# Interface edits in a minibinder against a TIGR00159 family protein

The target was a TIGR00159 family protein from Nitrospirota.

Target sequence: MGADGSAIVILFQPEIRKALAQMGKARFLSSLTPAEELRSLEEIVRASVALANRKIGALMVIERETSLKDFIEIGVQLDAKIAKELLLSIFHPTSPVHDGAVVISGNRIIAAGCFLPLTLSAELSKSLGTRHRAGIGLTEETDAVAIIVSEETGTIAISTGGNIRKNVDMGALREFLTEIFVSPKDKKDEK

Starting binder sequence: MSEEEAREIARYYVEMLRREGLRLGMSLEEAEEKLRRLAELFGFSEEILQEGIEEYREARERQ

This is the structural model for those sequences.
């Protein structure tokens, strides 16, 4: 019982709070308030819808806990504020980096033109374009979220955990991103 | 990953790099270094890497 009691005390002591704070450093690296986080996610949602409506292909991936550093380093470094107009410009067919992925981390556009692994699933490969295969390929190996816009159909898909949900509308996309990226405490503060 | 699958993926990356590199003025040395980094990241053999480098060089000459 001593070891169990010591473990309980350790978990609630200031030293454990320090350790947890260090482990959550990535969240604290974002200086955004909850309202700013929601605004940044809305920029992504609006960009996705605008790209879909124009049938402009796009692949946006959002880093979570698994580091995407290796993929970021290969891309064109941007470190820019998330803006719908910038995303539209990056994916415009005349852009030299429009074929690659945009990596978003810390509510910033970190890089564009990134190269991602392609899924080797024979079933998915028959029915999906290369952007979809790249989004799925990344989410098979990481906890990242991939948002894919089809230039052929003008539709939005989301991939997580190696799975894909196609034909996602604006409301569904907003709800999905909010649920994954906005903490419950942040939602309370909106009132 | 099979040798054929690796070659297909490498060709896809070379094509993306060609479009990026030519429009951004990427030197041949920069492109080769990027291809080596991709091979390391995705586990391509040296043979496939060298094929990708040669394909890029040839495509650049056609531009």
């Amino acid at each position: 019982m001593g070891a169990d009691g010591s473990a309980i005390v350790i978990l609630f002591q200031p030293e454990i709070r320090k350790a947890l704070a260090q482990m959550g450093k990535a969240r604290f690296l974002s200086s955004l308030t909850p309202a700013e986080e929601l605004r940044s996610l809305e920029e992504i949602v609006r960009a996705s819808v605008a790209l879909a409506n124009r049938k402009i292909g796009a692949l946006m991936v959002i880093e979570r806990e698994t580091s995407l550093k290796d993929f970021i380093e290969i891309g064109v470094q941007l470190d820019a504020k998330i803006a719908k107009e910038l995303l539209l410009s990056i994916f415009h067919p005349t852009s030299p980096v429009h074929d690659g992925a945009v990596v978003i981390s810390g509510n910033r556009i970190i890089a564009a033109g990134c190269f991602l692994p392609l899924t080797l699933s024979a079933e998915l490969s028959k029915s999906l374009g290369t952007r979809h295969r790249a989004g799925i390929g990344l989410t098979e190996e990481t906890d990242a979220v991939a948002i894919i816009v089809s230039e052929e159909t003008g539709t939005i898909a989301i991939s997580t955990g190696g799975n894909i949900r196609k034909n996602v509308d604006m409301g569904a996309l907003r709800e999905f991103l909010t649920e994954i990226f906005v903490s419950p405490k942040d939602k309370k503060d909106e009132k | 990953m099979s040798e054929e699958e690796a070659r297909e993926i490498a060709r896809y990356y070379v094509e993306m790099l060609r479009r990026e590199g030519l429009r951004l003025g990427m030197s041949l040395e920069e492109a080769e270094e990027k291809l080596r980094r991709l091979a390391e990241l995705f586990g391509f053999s040296e043979e496939i890497l060298q094929e990708g480098i040669e394909e890029y060089r040839e495509a650049r000459e056609r531009q």

All structures and binding effects described here were inferred by computation, not measured.

## L24M and K34L

With the starting binder as the parent, L24M and K34L were predicted to impair binding. Leu24 had rested on target Pro96, while Lys34 had contacted target Ile74 and Phe115 and hydrogen-bonded to the Ile74 backbone. The edited binder docked differently, with Met24 grazing target Ala7 and Leu34 against target Ile8 and Phe12. Leucine's side chain cannot donate a hydrogen bond, which may have contributed to the move.

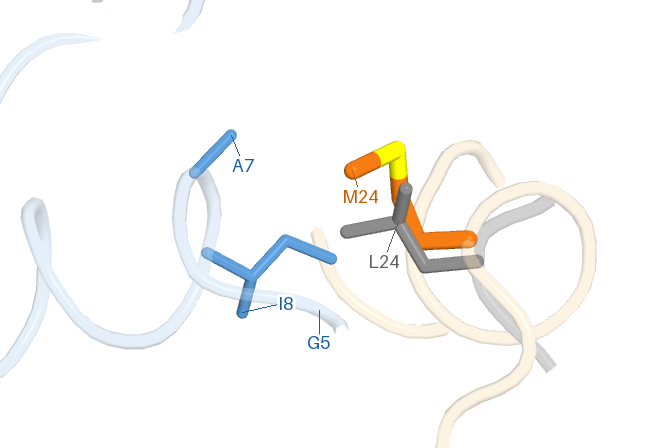
L24M near target Gly5, Ala7 and Ile8, with the parent laid onto the new pose (old side chain gray, new one orange, target residues blue). Here and below, any dashes link polar atoms that lie close in one sampled model; the description keeps to bonds found in a majority of the models.

## R19F and L41V

Predicted affinity decreased sharply with R19F and L41V, and the binder could not be placed reliably. In the parent, Arg19 formed a salt bridge with target Asp99, and Leu41 lay against target Asp70, Phe71 and Ile74. The lost charge, the shorter reach of valine or both could have been responsible.

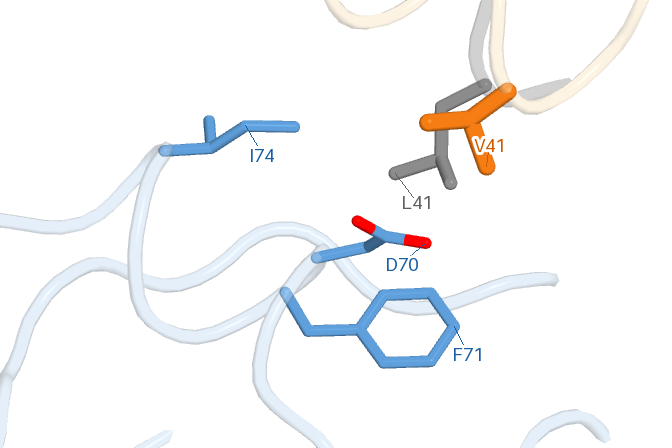
L41V laid onto the parent's pose, beside target Asp70, Phe71 and Ile74.

## R19K, K34F and R37W

The combination of R19K, K34F and R37W was computed to be strongly unfavorable, yielding no dependable pose. Lysine preserved the charge at binder position 19. The aromatic replacements, however, could reproduce neither Lys34's hydrogen bond to target Ile74 nor Arg37's salt bridge with target Glu73, and probably suited this acidic edge poorly.

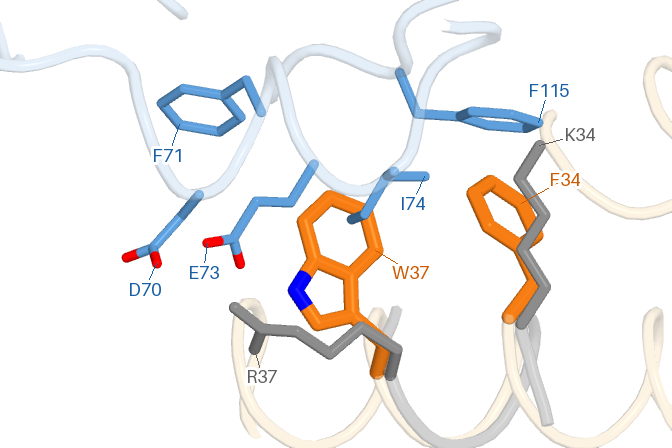
R37W and K34F superimposed on the parent's pose, with target Asp70, Glu73, Ile74 and Phe115.

## Y13F

Y13F alone made the modelled interaction much weaker, leaving the binder's placement uncertain. Tyr13 had touched target Phe115 and hydrogen-bonded to the backbone of target Leu116. Phenylalanine retains the ring and lacks only the hydroxyl, suggesting that this hydrogen bond was an important anchor.

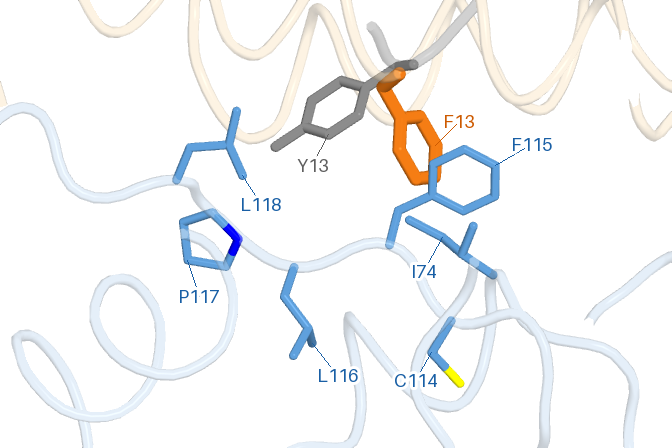
Y13F laid onto the parent's pose, near target Phe115, Leu116 and Leu118.

## E46P

E46P was predicted to improve binding, and this design became the parent. Position 46, in the binder's third helix, had no stable target contact before or after the edit. Elsewhere, binder Tyr13 gained a hydrogen bond to the backbone of target Leu118, and binder Lys34 lost contact with target Phe115. Proline restricts backbone motion and may have adjusted the helices, although the contacts did not establish a mechanism.

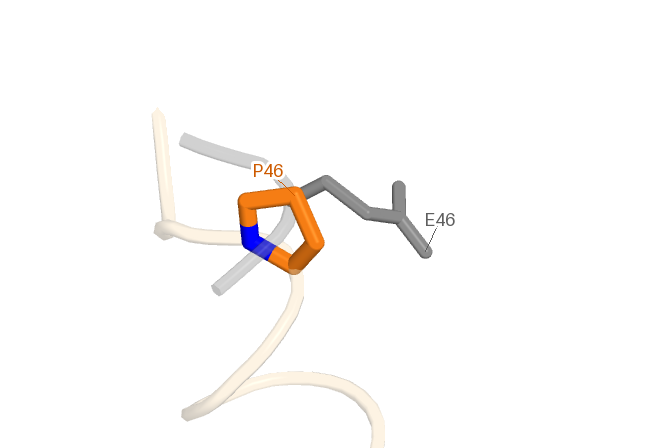
E46P, with no target residue close enough to be drawn.

## K34E and F42E

The modelled interface deteriorated severely with K34E and F42E, and no convincing complex emerged. Phe42 had occupied a hydrophobic patch formed by target Phe71, Phe115, Leu116 and Pro117, where burying a carboxylate would probably be costly. Glutamate at binder position 34 also removed the hydrogen-bond donor for the backbone of target Ile74.

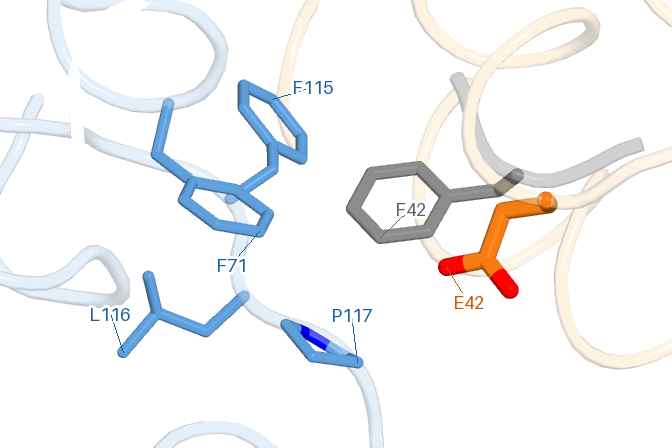
F42E overlaid on the parent's pose, with target Phe71, Phe115, Leu116 and Pro117.

## Y12Q and L41M

Together, Y12Q and L41M greatly decreased predicted affinity and left the binding mode unresolved. Glutamine removed the ring that had lain against target Leu118 and Thr130, while flexible methionine replaced the branched leucine beside target Phe71 and Ile74. Either edit could have loosened the packing.

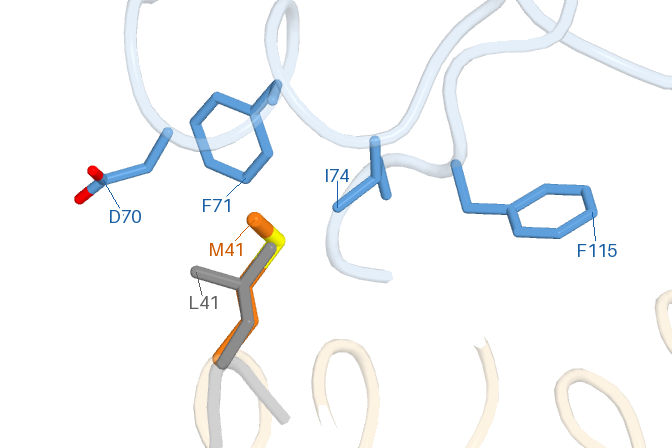
L41M with target Asp70, Phe71, Ile74 and Phe115.

## M1P, L17Q and E20T

M1P, L17Q and E20T were computed to be favorable, and all three were carried forward. Pro1 kept the contact with target Leu120, and Gln17 that with target Phe115. Glu20 had pressed against target Val97, whereas Thr20 only brushed target Pro96 and Val97. Removing a negative charge near target Asp99 may have helped, but the contacts gave no clear explanation.

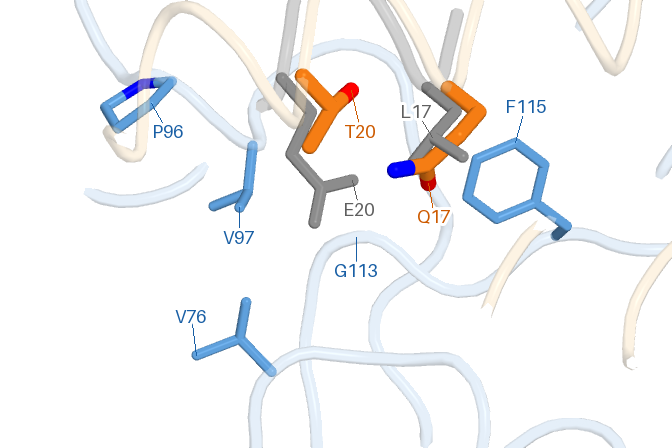
E20T and L17Q near target Pro96, Val97 and Phe115.

## Y12S and L38A

With Y12S and L38A, the modelled interaction became far weaker. Ser12 met target Phe115 instead of Leu118 and Thr130, and Ala38 scarcely reached target Ile74, where leucine had covered both Ile74 and Phe115. Binder Tyr13 also lost its hydrogen bonds to the target backbone, and new ones from binder Thr20 and Lys34 did not compensate. The smaller side chains apparently let the interface shift.

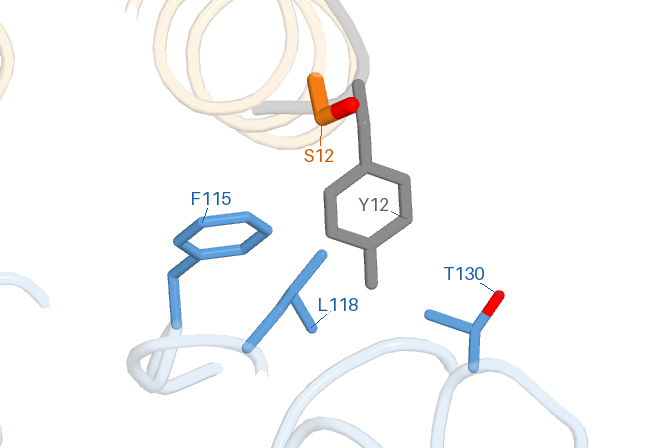
Y12S with target Phe115, Leu118 and Thr130.

## E33F

Predicted affinity decreased with E33F. Neither side chain at this position in the binder's second helix engaged the target consistently, so the contacts did not explain the result.

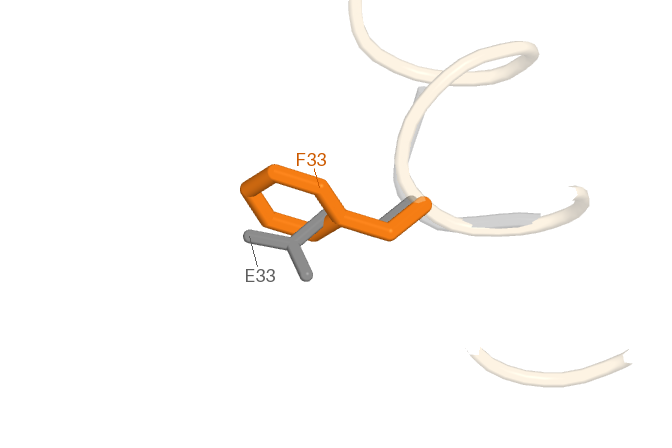
E33F, with no target residue near enough to appear.

## M16R and T20Q

The modelled interface improved with M16R and T20Q, giving a new parent. Arg16 retained methionine's packing against target Asp99 and Phe115 and added hydrogen bonds to the backbone of target Gly113 and Cys114. Gln20 settled against target Val97 and also bonded to the Gly113 backbone. These long, polar-tipped side chains appeared to reach previously unused backbone groups, outweighing the lost contact between binder Ile9 and target Leu118.

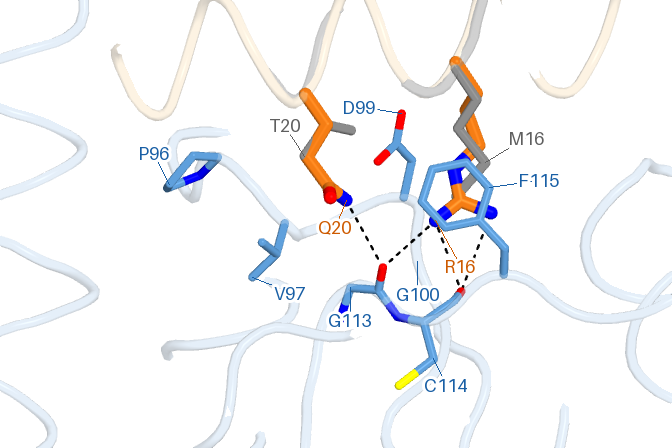
M16R and T20Q near target Val97, Asp99, Gly113, Cys114 and Phe115, with the parent laid onto the new pose.

## R16E, Q20D and F42L

R16E, Q20D and F42L were predicted to impair binding severely, and no reliable pose was found. The acidic replacements removed donors for the backbone of target Gly113 and Cys114 and may have repelled target Asp99. Leucine also offered less surface than Phe42 to the hydrophobic patch, although its contribution could not be separated.

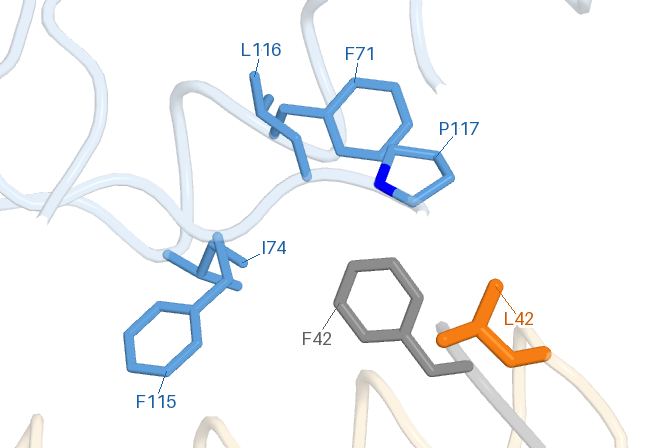
F42L laid onto the parent's pose, among target Phe71, Phe115, Leu116 and Pro117.

## Q17L, K34R and E40K

Q17L, K34R and E40K left predicted affinity essentially unchanged, and the parent was retained. Leu17 still contacted target Phe115, Arg34 kept the hydrogen bond to target Ile74 without lysine's packing, and position 40 still had no lasting target contact. Binder Ile9 and Tyr13 gained packing while binder Arg23 lost the parent's salt bridge with target Asp99, so gains and losses may have cancelled.

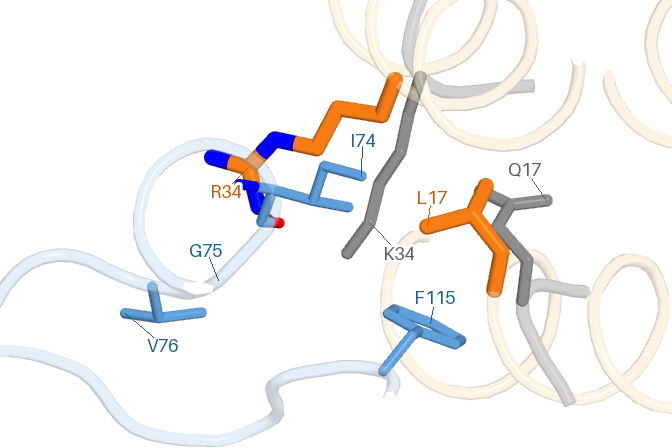
K34R and Q17L beside target Ile74, Gly75, Val76 and Phe115.

## R16L, R37E and F42W

The design carrying R16L, R37E and F42W was computed to be unfavorable. Leu16 kept arginine's packing but not its hydrogen bonds. Glu37 disengaged where arginine had formed salt bridges with target Asp70 and Glu73, and binder Arg23 lost its bridge to target Asp99. Trp42 preserved phenylalanine's contacts and added target Ile74, but extra packing here and elsewhere seemingly could not offset the polar losses.

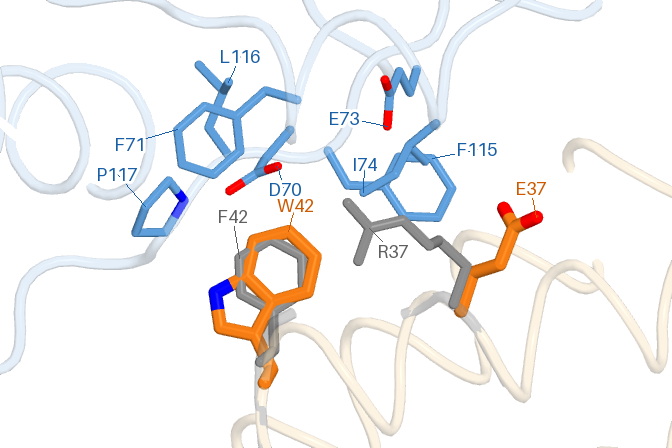
F42W and R37E with target Asp70, Phe71, Glu73, Ile74 and Phe115.

## R16Y and R23D

After R16Y and R23D, the modelled interaction was much weaker. Tyr16 still lay against target Asp99 and Phe115, but hydrogen-bonded to the backbone of target Gly100 instead of Gly113 and Cys114. Asp23 stayed on target Pro96 and lost the salt bridge to Asp99. Losing both arginines and adding an acid near that target aspartate was a plausible cause.

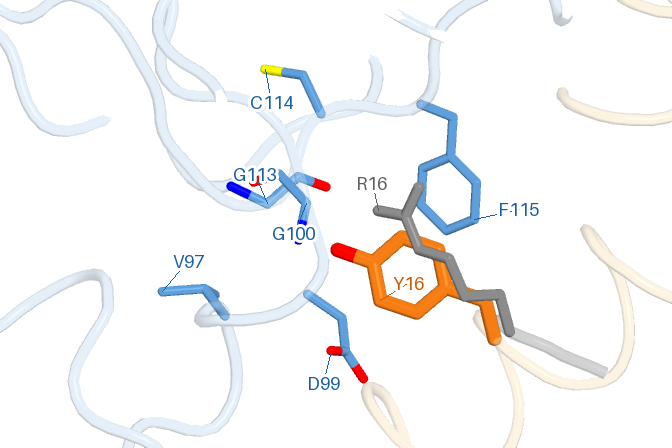
R16Y near target Asp99, Gly100, Gly113, Cys114 and Phe115.

## The final design and the target's preferences

The best design combined M1P, M16R, L17Q, E20Q (by way of threonine) and E46P. Its predicted binding was greatly improved over the start, and its interface was modelled with confidence.

Final binder sequence: PSEEEAREIARYYVERQRRQGLRLGMSLEEAEEKLRRLAELFGFSPEILQEGIEEYREARERQ

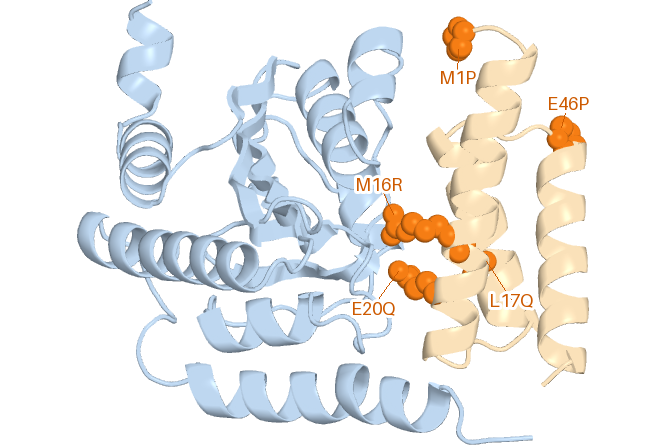
The final complex, with the target pale blue, the binder pale orange and side chains that differ from the start as orange spheres.

The predictions favored a hydrophobic center, with binder Leu38, Leu41 and Phe42 covering the target surface around Phe71, Ile74 and Phe115. It was flanked by binder Tyr12 on target Leu118 and Thr130, and binder Leu24 on target Pro96 and Val97.

They also favored side chains that donate hydrogen bonds to the target backbone: Tyr13 to target Leu116 and Leu118, Arg16 to target Gly113 and Cys114, Gln20 to target Gly113, and Lys34 (or possibly arginine) to target Ile74. Positive charge suited the acidic edges, with binder Arg19 and Arg23 facing target Asp99, and binder Arg37 facing target Asp70 and Glu73.

The models disfavored removing the binder's Tyr13 hydroxyl, shrinking or charging its hydrophobic center, replacing its salt-bridging arginines with acidic or aromatic residues, and placing phenylalanine at position 33. Of these, only Y13F and E33F were tested alone, so the other preferences rested on combined edits and modelled contacts.